Redesigning a Helical Minibinder Against a DUF2480 Family Protein

The starting design was a 78-residue minibinder that laid its first and third helices against a DUF2480 family protein from Bacteroidota. All structures and binding effects described here came from computation rather than measurement.

Target sequence, possibly one domain of the protein: MQPIVNKATNRAVEEIDLVQFFPTENEIVGIDIATFLFKGLLLKEDDFRKAISEIDFKQYIEKYVCVYCSTNAIVPFWAYMVLAAELAPFAKDAAACKPENASQIFLERNILSFNTEFFEGKRVIVKGCGNKQIDERAYLLIAQKLAKNVRAIMYGEACSSVPVFKKKID

Starting binder: NEAEKIALKKLIRDGADFLVAVINILFGEESAQARDLRRRHRAFVAELKGSDLSAEEKEERILAQVKALRDEYNRISQ

Modelled complex:
């Protein structure tokens, strides 16, 4: 059976609005490692582990956690690993990033983890209009993912779309 | 006293961990800069251990060294 002959699949148009991957304002929380530093300079392992043991990590359920240092202190890599391990049972996701970058990082991770099986063989319109925080990185990533198994990718709206990709028919 | 000796040993360990972080973030373990930093750190620790400074004074010297290293290498990361 030729793919063109299956017109129901080829004519099905689905929309992906990239806004669905964007974390809402209330979902992102920060952990600032600077608050654990001795004299604002030195991470003391015993003190850090004690402070961590006193945190109720259940507070991070359903949260995207950005782990960062707000100062120019130098933080050993293992401190990020300790926090990642504590967050893993609870947080929705965690990244080593400053709060101002968190939305973009989690947006991209949500796109990368998105299951595209539903769109196999379909024509897909990708949009994100109205959200100035969504940039070329998100559009490249979603198109890269979709091009592996969809019939076609368009950018924009159904009545005014730009063709991006069309699967070649052998 | 014994508690002060233990606290100083732990602080020296934490300072060494800081040095490793500087090396890993900025240079690589086998770079000429990493070898120089390790040599300078060993000399600093030896001088500190051989001194008759109080535990509090030794702590202040360790913190001053950490601050100096942070400042020196934060410029490089810019």
């Amino acid at each position: 059976m030729q793919p063109i002959v299956n017109k129901a699949t080829n004519r099905a148009v689905e929309e992906i609005d990239l806004v669905q991957f964007f974390p809402t304002e209330n979902e992102i929380v920060g952990i600032d490692i600077a608050t654990f530093l001795f004299k604002g300079l030195l991470l003391k392992e015993d003190d850090f582990r004690k402070a961590i043991s006193e945190i109720d990590f259940k507070q991070y359920i359903e949260k995207y956690v950005c782990v960062y240092c707000s100062t120019n202190a130098i933080v050993p890599f293992w401190a990020y690993m300790v926090l990642a391990a504590e967050l893993a049972p609870f947080a929705k996701d965690a990244a080593a990033c400053k709060p101002e970058n968190a939305s973009q990082i989690f947006l991209e991770r949500n796109i990368l983890s998105f299951n595209t099986e539903f769109f196999e063989g379909k024509r897909v319109i990708v949009k994100g209009c109205g959200n100035k925080q969504i940039d070329e990185r998100a559009y490249l990533l979603i198109a890269q993912k979709l091009a592996k198994n969809v019939r076609a990718i368009m950018y924009g709206e159904a009545c005014s779309s730009v063709p991006v990709f069309k699967k070649k028919i052998d | 006293n014994e508690a002060e000796k233990i606290a100083l040993k732990k602080l020296i360990r934490d300072g060494a961990d800081f040095l490793v972080a500087v090396i890993n973030i900025l240079f690589g373990e086998e770079s000429a800069q990493a070898r120089d930093l390790r040599r300078r750190h060993r000399a600093f620790v030896a001088e500190l251990k051989g001194s008759d400074l109080s535990a509090e004074e030794k702590e202040e010297r360790i913190l001053a060294q950490v601050k100096a290293l942070r400042d020196e290498y934060n410029r490089i990361s810019q």

On the binder's first helix, K10 and R13 formed salt bridges with target D46, while D14 lay against target L42 and K44 and hydrogen-bonded to the backbone of target E45. Further along, D17, F18, A21, V22 and I25 covered target I74, P76, F77 and W78. On the third helix, E59, L63, V66 and K67 met the target loop bearing F38, K39, L41 and L42, and R70 and N74 hydrogen-bonded to target N72. Each round made replacements in the working design, the best so far, and was judged against it. Residues belong to the binder unless marked as the target's.

Round 1 introduced N24F and L63I, and the modelled interaction became much stronger. N24 had only grazed target F77, and the phenylalanine found no lasting contact. I63 held target F38 and K39 but let go of target L42. Elsewhere, L11 settled against target F38 and L42, and F18 reached target V75, while R13 lost its salt bridge to target D46 and D17 its hydrogen bond to target W78. Better nonpolar packing may have outweighed the polar losses, though neither replacement could be credited alone. Both were carried forward.

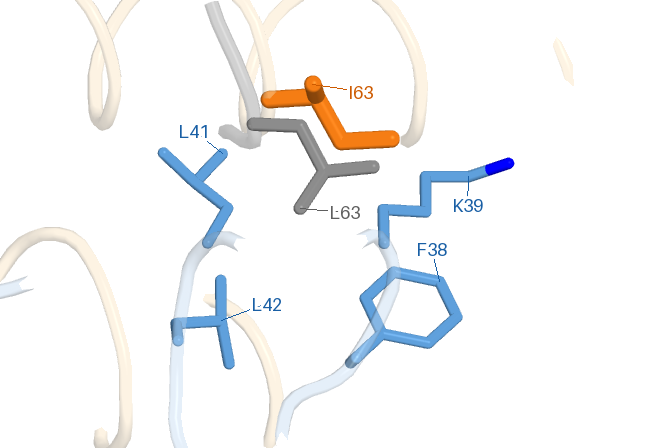
L63I beside target F38, K39, L41 and L42, with the old side chain gray, the new one orange and the target's residues blue. In every panel, a dashed line is a polar contact in that particular model; the description keeps to bonds found in a majority of the models.

Round 2 tried E59Y with N74V, a pair predicted to be very damaging. The variant could not be placed reliably on the target. E59 had only brushed target F38 and K39, whereas N74 had hydrogen-bonded to the backbone of target N72. A valine side chain cannot make that bond, which may explain part of the loss.

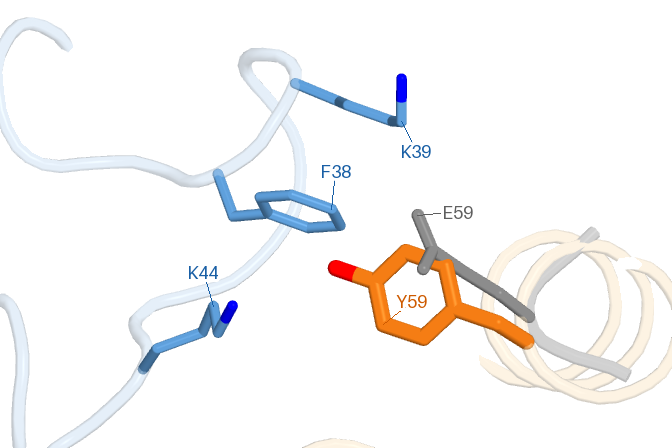
E59Y near target F38, K39 and K44, with the variant laid onto the earlier design's pose.

In round 3, K67W and R70K gave a design predicted to bind far worse, with no dependable binding arrangement. K67 had rested on target L41, and R70 had touched target L41 and I74 while hydrogen-bonding to target N72. Lysine keeps arginine's charge but lacks its broad, flat hydrogen-bonding group, and tryptophan is much bulkier than lysine. Either difference could have mattered.

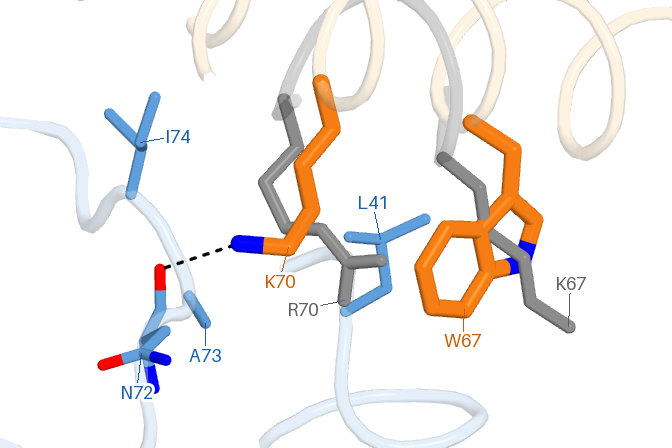
R70K and K67W beside target L41, N72, A73 and I74.

Round 4 paired R70Q with S77D and was far inferior by the score. Glutamine hydrogen-bonded to the backbone of target N72 and touched target A73, but lacked arginine's packing on target L41 and I74. L11 also left target F38 and L42, and V66 left target L41. Position 77 made no sustained contact in either form, so the shorter, uncharged side chain at 70 was the likelier cause.

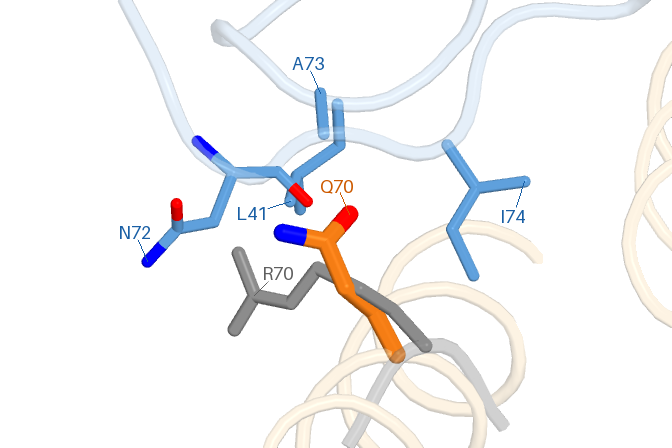
R70Q beside target L41, N72, A73 and I74.

With D14F and E59M in round 5, the modelled interaction grew much weaker, and the binder's position became uncertain. D14 had packed against target K44 and hydrogen-bonded to the backbone of target E45, despite lying near that residue's negative charge. Phenylalanine removed the like charge, but also the side chain's ability to accept a hydrogen bond. Methionine's effect at the lightly engaged position 59 could not be separated.

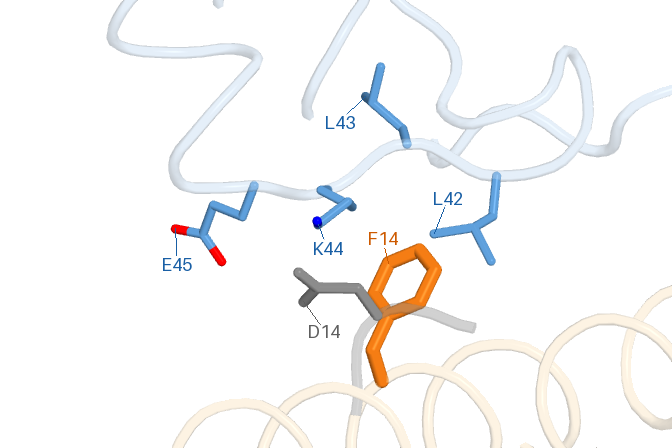
D14F near target L42, L43, K44 and E45, with the variant laid onto the earlier design's pose.

Round 6 combined R13A and E59W, and the result was predicted to bind much worse. No trustworthy complex emerged. R13 had only skimmed target E45 and D46, and E59 target F38 and K39, so direct contacts explained little. Each replacement did remove a charge that complemented nearby target residues.

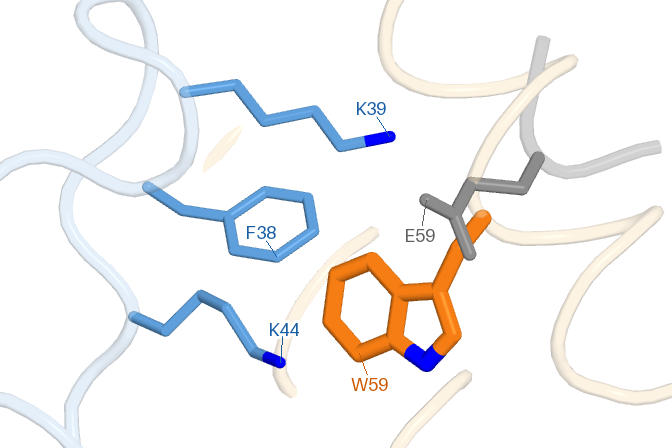
E59W near target F38, K39 and K44.

The replacements of round 7, L19D and D71E, were predicted to be severely damaging and left the binder without a clear placement. L19 had packed against target I74, while D71 had no regular target contact. Putting a carboxylate beside a nonpolar side chain is usually costly, making L19D the more plausible cause.

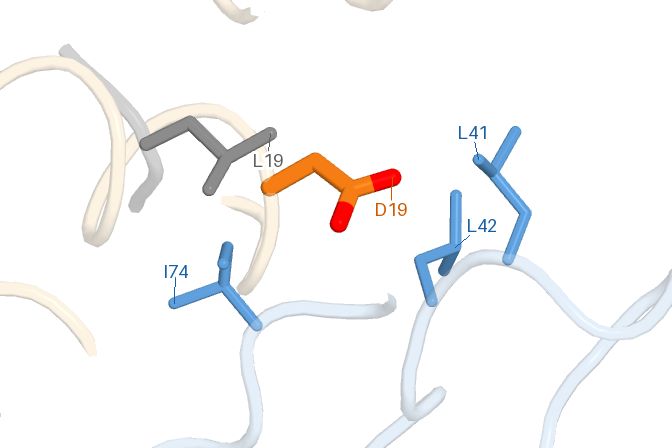
L19D near target L41, L42 and I74, with the variant laid onto the earlier design's pose.

Round 8 tested K10R and K67V, which proved far inferior by the score and yielded no reliable complex. K10 had formed a salt bridge with target D46, which arginine could in principle preserve. Valine at 67 is shorter than lysine and less suited to a helix, and may have failed to reach target L41. The two effects remained unresolved.

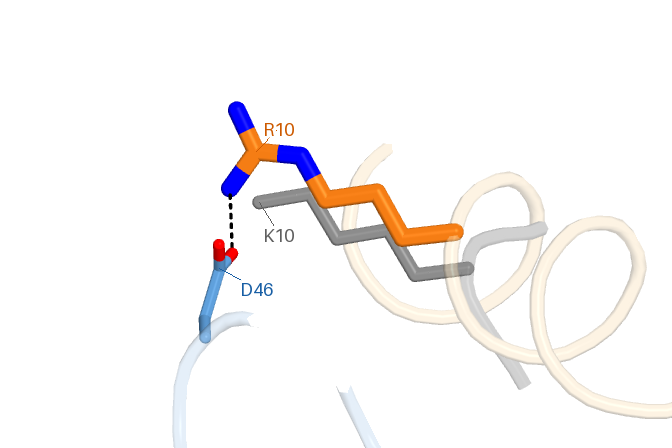
K10R beside target D46.

Round 9 made I63L and N74H, and the pair was predicted to be advantageous. The restored leucine kept target F38 and K39 and added target L41. Histidine preserved the hydrogen bond to the backbone of target N72 and also packed against target N72 and I74, as a ring with polar nitrogens can. V66 lost touch with target L42, and R70 with target L41. The added packing may have driven the gain, although its source was not isolated. This became the working design, with F24 retained.

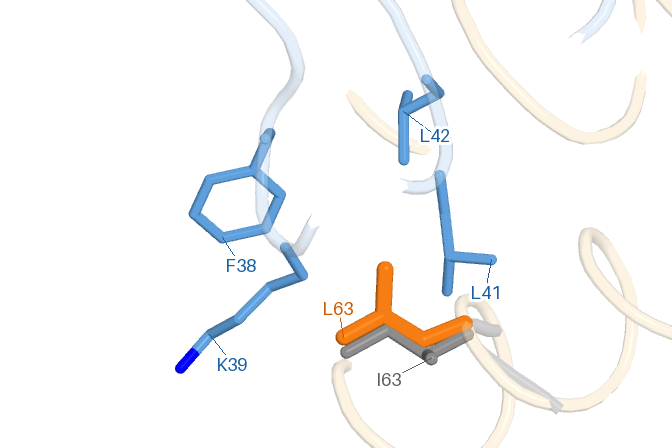
I63L beside target F38, K39, L41 and L42.

In round 10, I25V and D52S were predicted to be tolerated, scoring about the same as the working design. Neither position 25 on the first helix nor position 52 in a loop held a persistent target contact before or after, consistent with the lack of effect. The replacements were not kept.

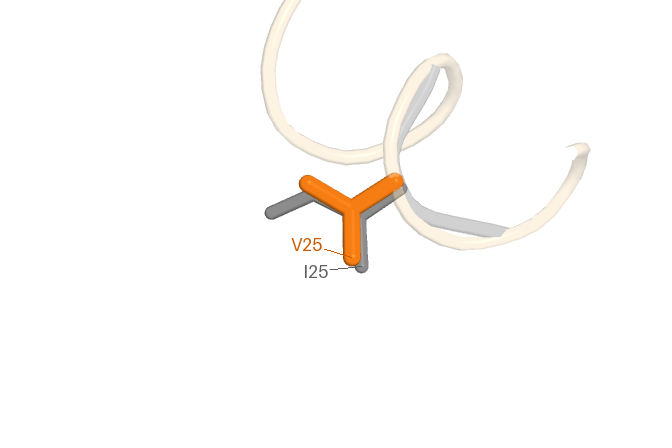
I25V, with no target residue close enough to be drawn.

Round 11 brought F18S and H74T, and the modelled interaction weakened sharply. F18 had spread across target I74, V75 and P76, but serine only grazed target P76 and W78. Threonine at 74 barely reached target N72, losing histidine's hydrogen bond and packing, and L11 came off target F38. New contacts from I25, L63 and R70 did not compensate. Both smaller side chains apparently left useful surface uncovered.

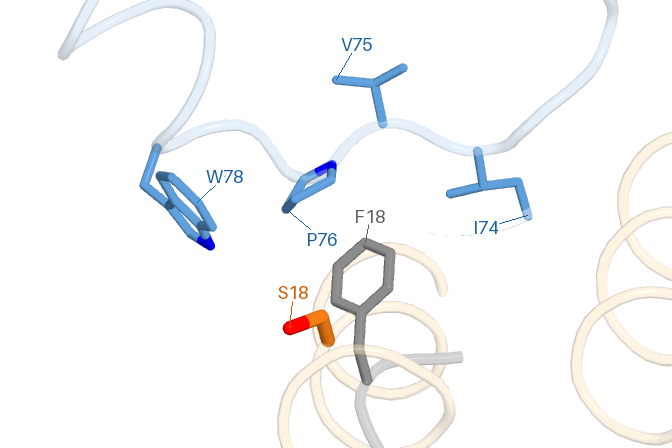
F18S beside target I74, V75, P76 and W78.

R70H and H74I, in round 12, were predicted to make binding far worse, and no convincing arrangement was found. Both original residues had hydrogen-bonded to target N72. Histidine is shorter than arginine and the isoleucine side chain cannot hydrogen-bond, so the pair probably undid the hold on that part of the loop.

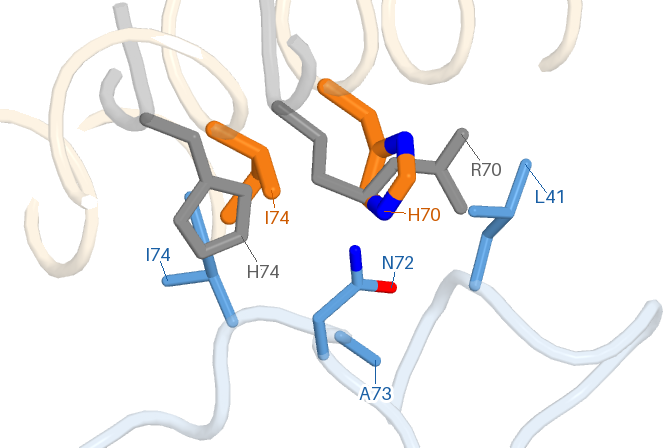
R70H and H74I beside target L41, N72, A73 and I74.

Round 13 joined D14A to L63K and came out far inferior by the score, without a dependable placement. Alanine could not reproduce aspartate's bond to the backbone of target E45. Lysine put a positive charge where leucine had packed against target F38, K39 and L41, a largely nonpolar patch with a positive charge of its own. Either replacement could have been harmful.

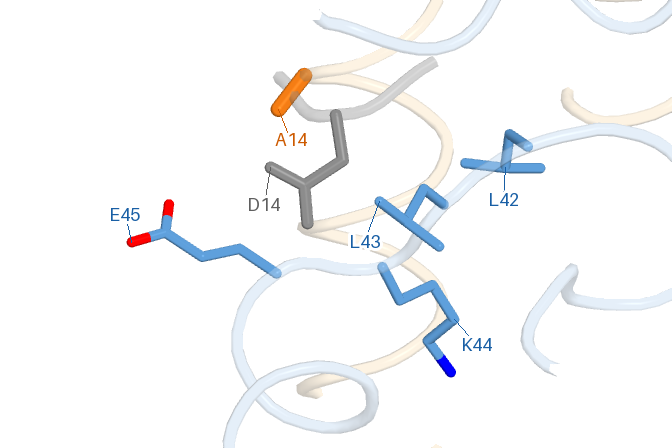
D14A near target L42, L43, K44 and E45, with the variant laid onto the earlier design's pose.

In round 14, D14P and L19I made the modelled interaction much weaker. Proline packed against target L42 and K44 but lost the hydrogen bond to target E45, and it tends to distort helices. Isoleucine at 19 did not maintain leucine's contact with target I74, suggesting that shape mattered there as well as hydrophobicity. L63 gained target L42, without rescuing the design.

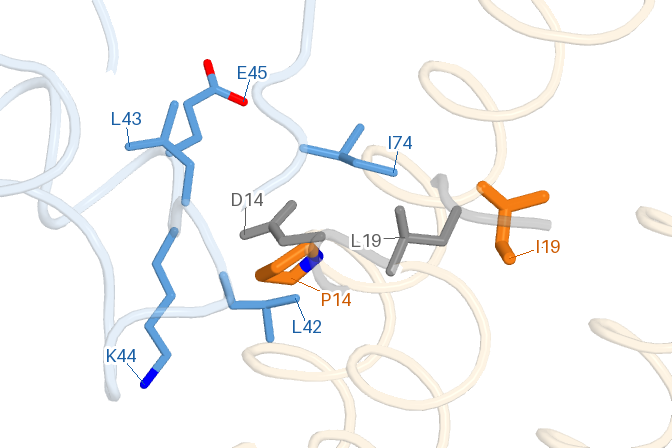
D14P and L19I near target L42, L43, K44, E45 and I74.

Round 15 combined E4L with R70Q and was predicted to be highly damaging. Position 4 stayed out of steady contact with the target. Glutamine at 70 lost the hydrogen bond to target N72 and only brushed target L41, A73 and I74, while V66 slipped off target L41. As in round 4, R70Q accompanied a replacement outside the interface, strengthening the inference that arginine mattered.

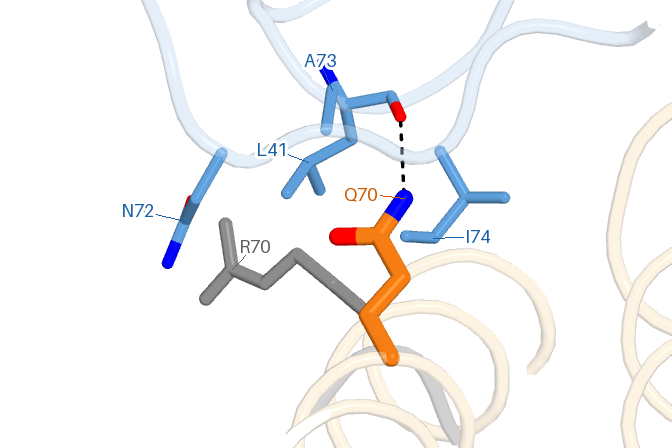
R70Q beside target L41, N72, A73 and I74.

Round 16 tried D14V and H74N, and the design was predicted to bind far worse, with its position on the target unresolved. Returning to asparagine gave up the ring that had packed on target I74, though earlier designs had been placed well with N74. Suspicion therefore fell more on valine, which, like every replacement tried at 14, lacked a side chain able to bond to the backbone of target E45.

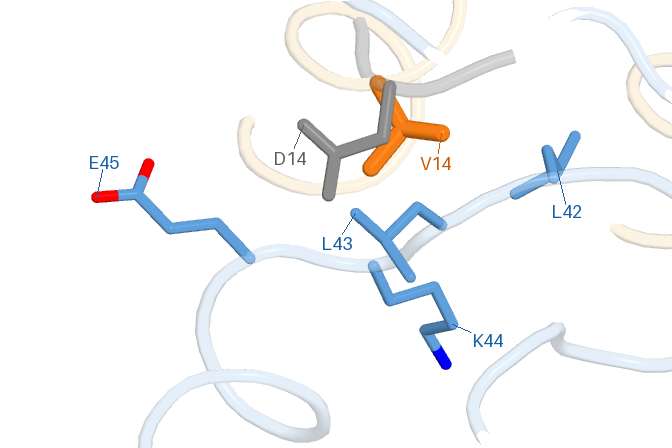
D14V beside target L42, L43, K44 and E45.

Round 17 made R13H and F18L, a combination far inferior by the score. R13 had by now formed a salt bridge with target E45, which histidine reduced to a hydrogen bond. Leucine at 18 kept target I74 but not target V75 or P76. D14 and D17 gained contacts, but L11 lost target F38, and both L19 and H74 lost target I74. As with serine, the missing aromatic ring may have loosened the surrounding packing.

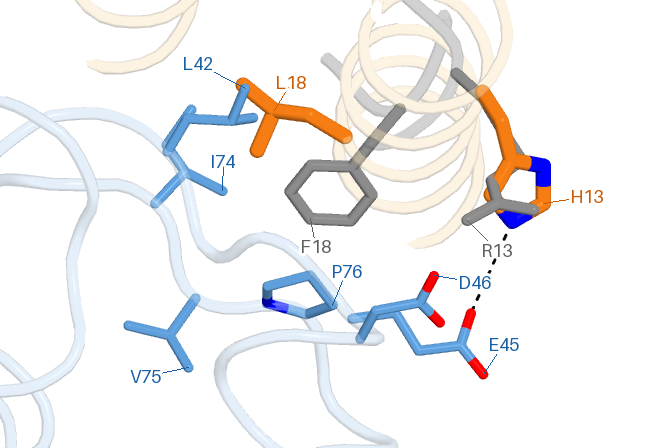
F18L and R13H near target L42, E45, D46, I74, V75 and P76.

The best design overall came from round 9 and differed from the start only by N24F and N74H. It had a confidently modelled interface and was predicted to bind far better than the starting design.

Final binder: NEAEKIALKKLIRDGADFLVAVIFILFGEESAQARDLRRRHRAFVAELKGSDLSAEEKEERILAQVKALRDEYHRISQ

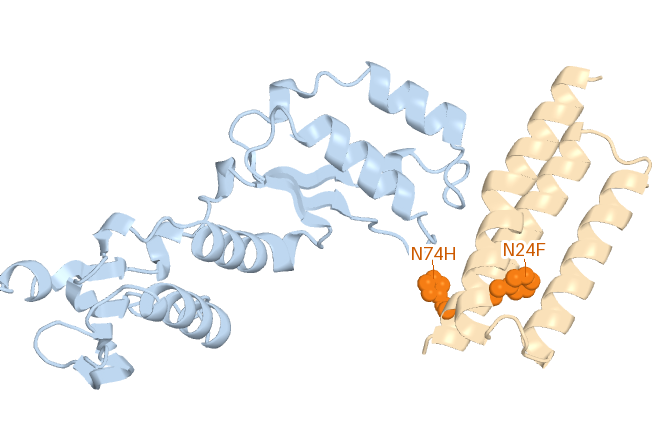
The whole final complex, with the target pale blue, the binder pale orange and the side chains that differ from the start as orange spheres.

For this target, the predictions favor nonpolar packing on two loops, flanked by specific polar contacts. L11, L63, V66 and the long chain of K67 covered the loop bearing target F38, L41 and L42, with E59 at its edge. An aromatic F18, together with L19 and Y73, covered target I74, and F18 extended to target V75 and P76. Target N72 was best served by arginine at 70 and histidine at 74, which both packed and hydrogen-bonded. At target E45 and D46, the models favor positive K10 and R13, with aspartate at 14 bonding to the backbone despite the nearby like charge. Because replacements came in pairs, individual preferences remain inferences. The predictions argue against shortening the side chains at 18 or 70, putting nonpolar residues at 14, 59 or 74, and introducing charge at 19 or 63.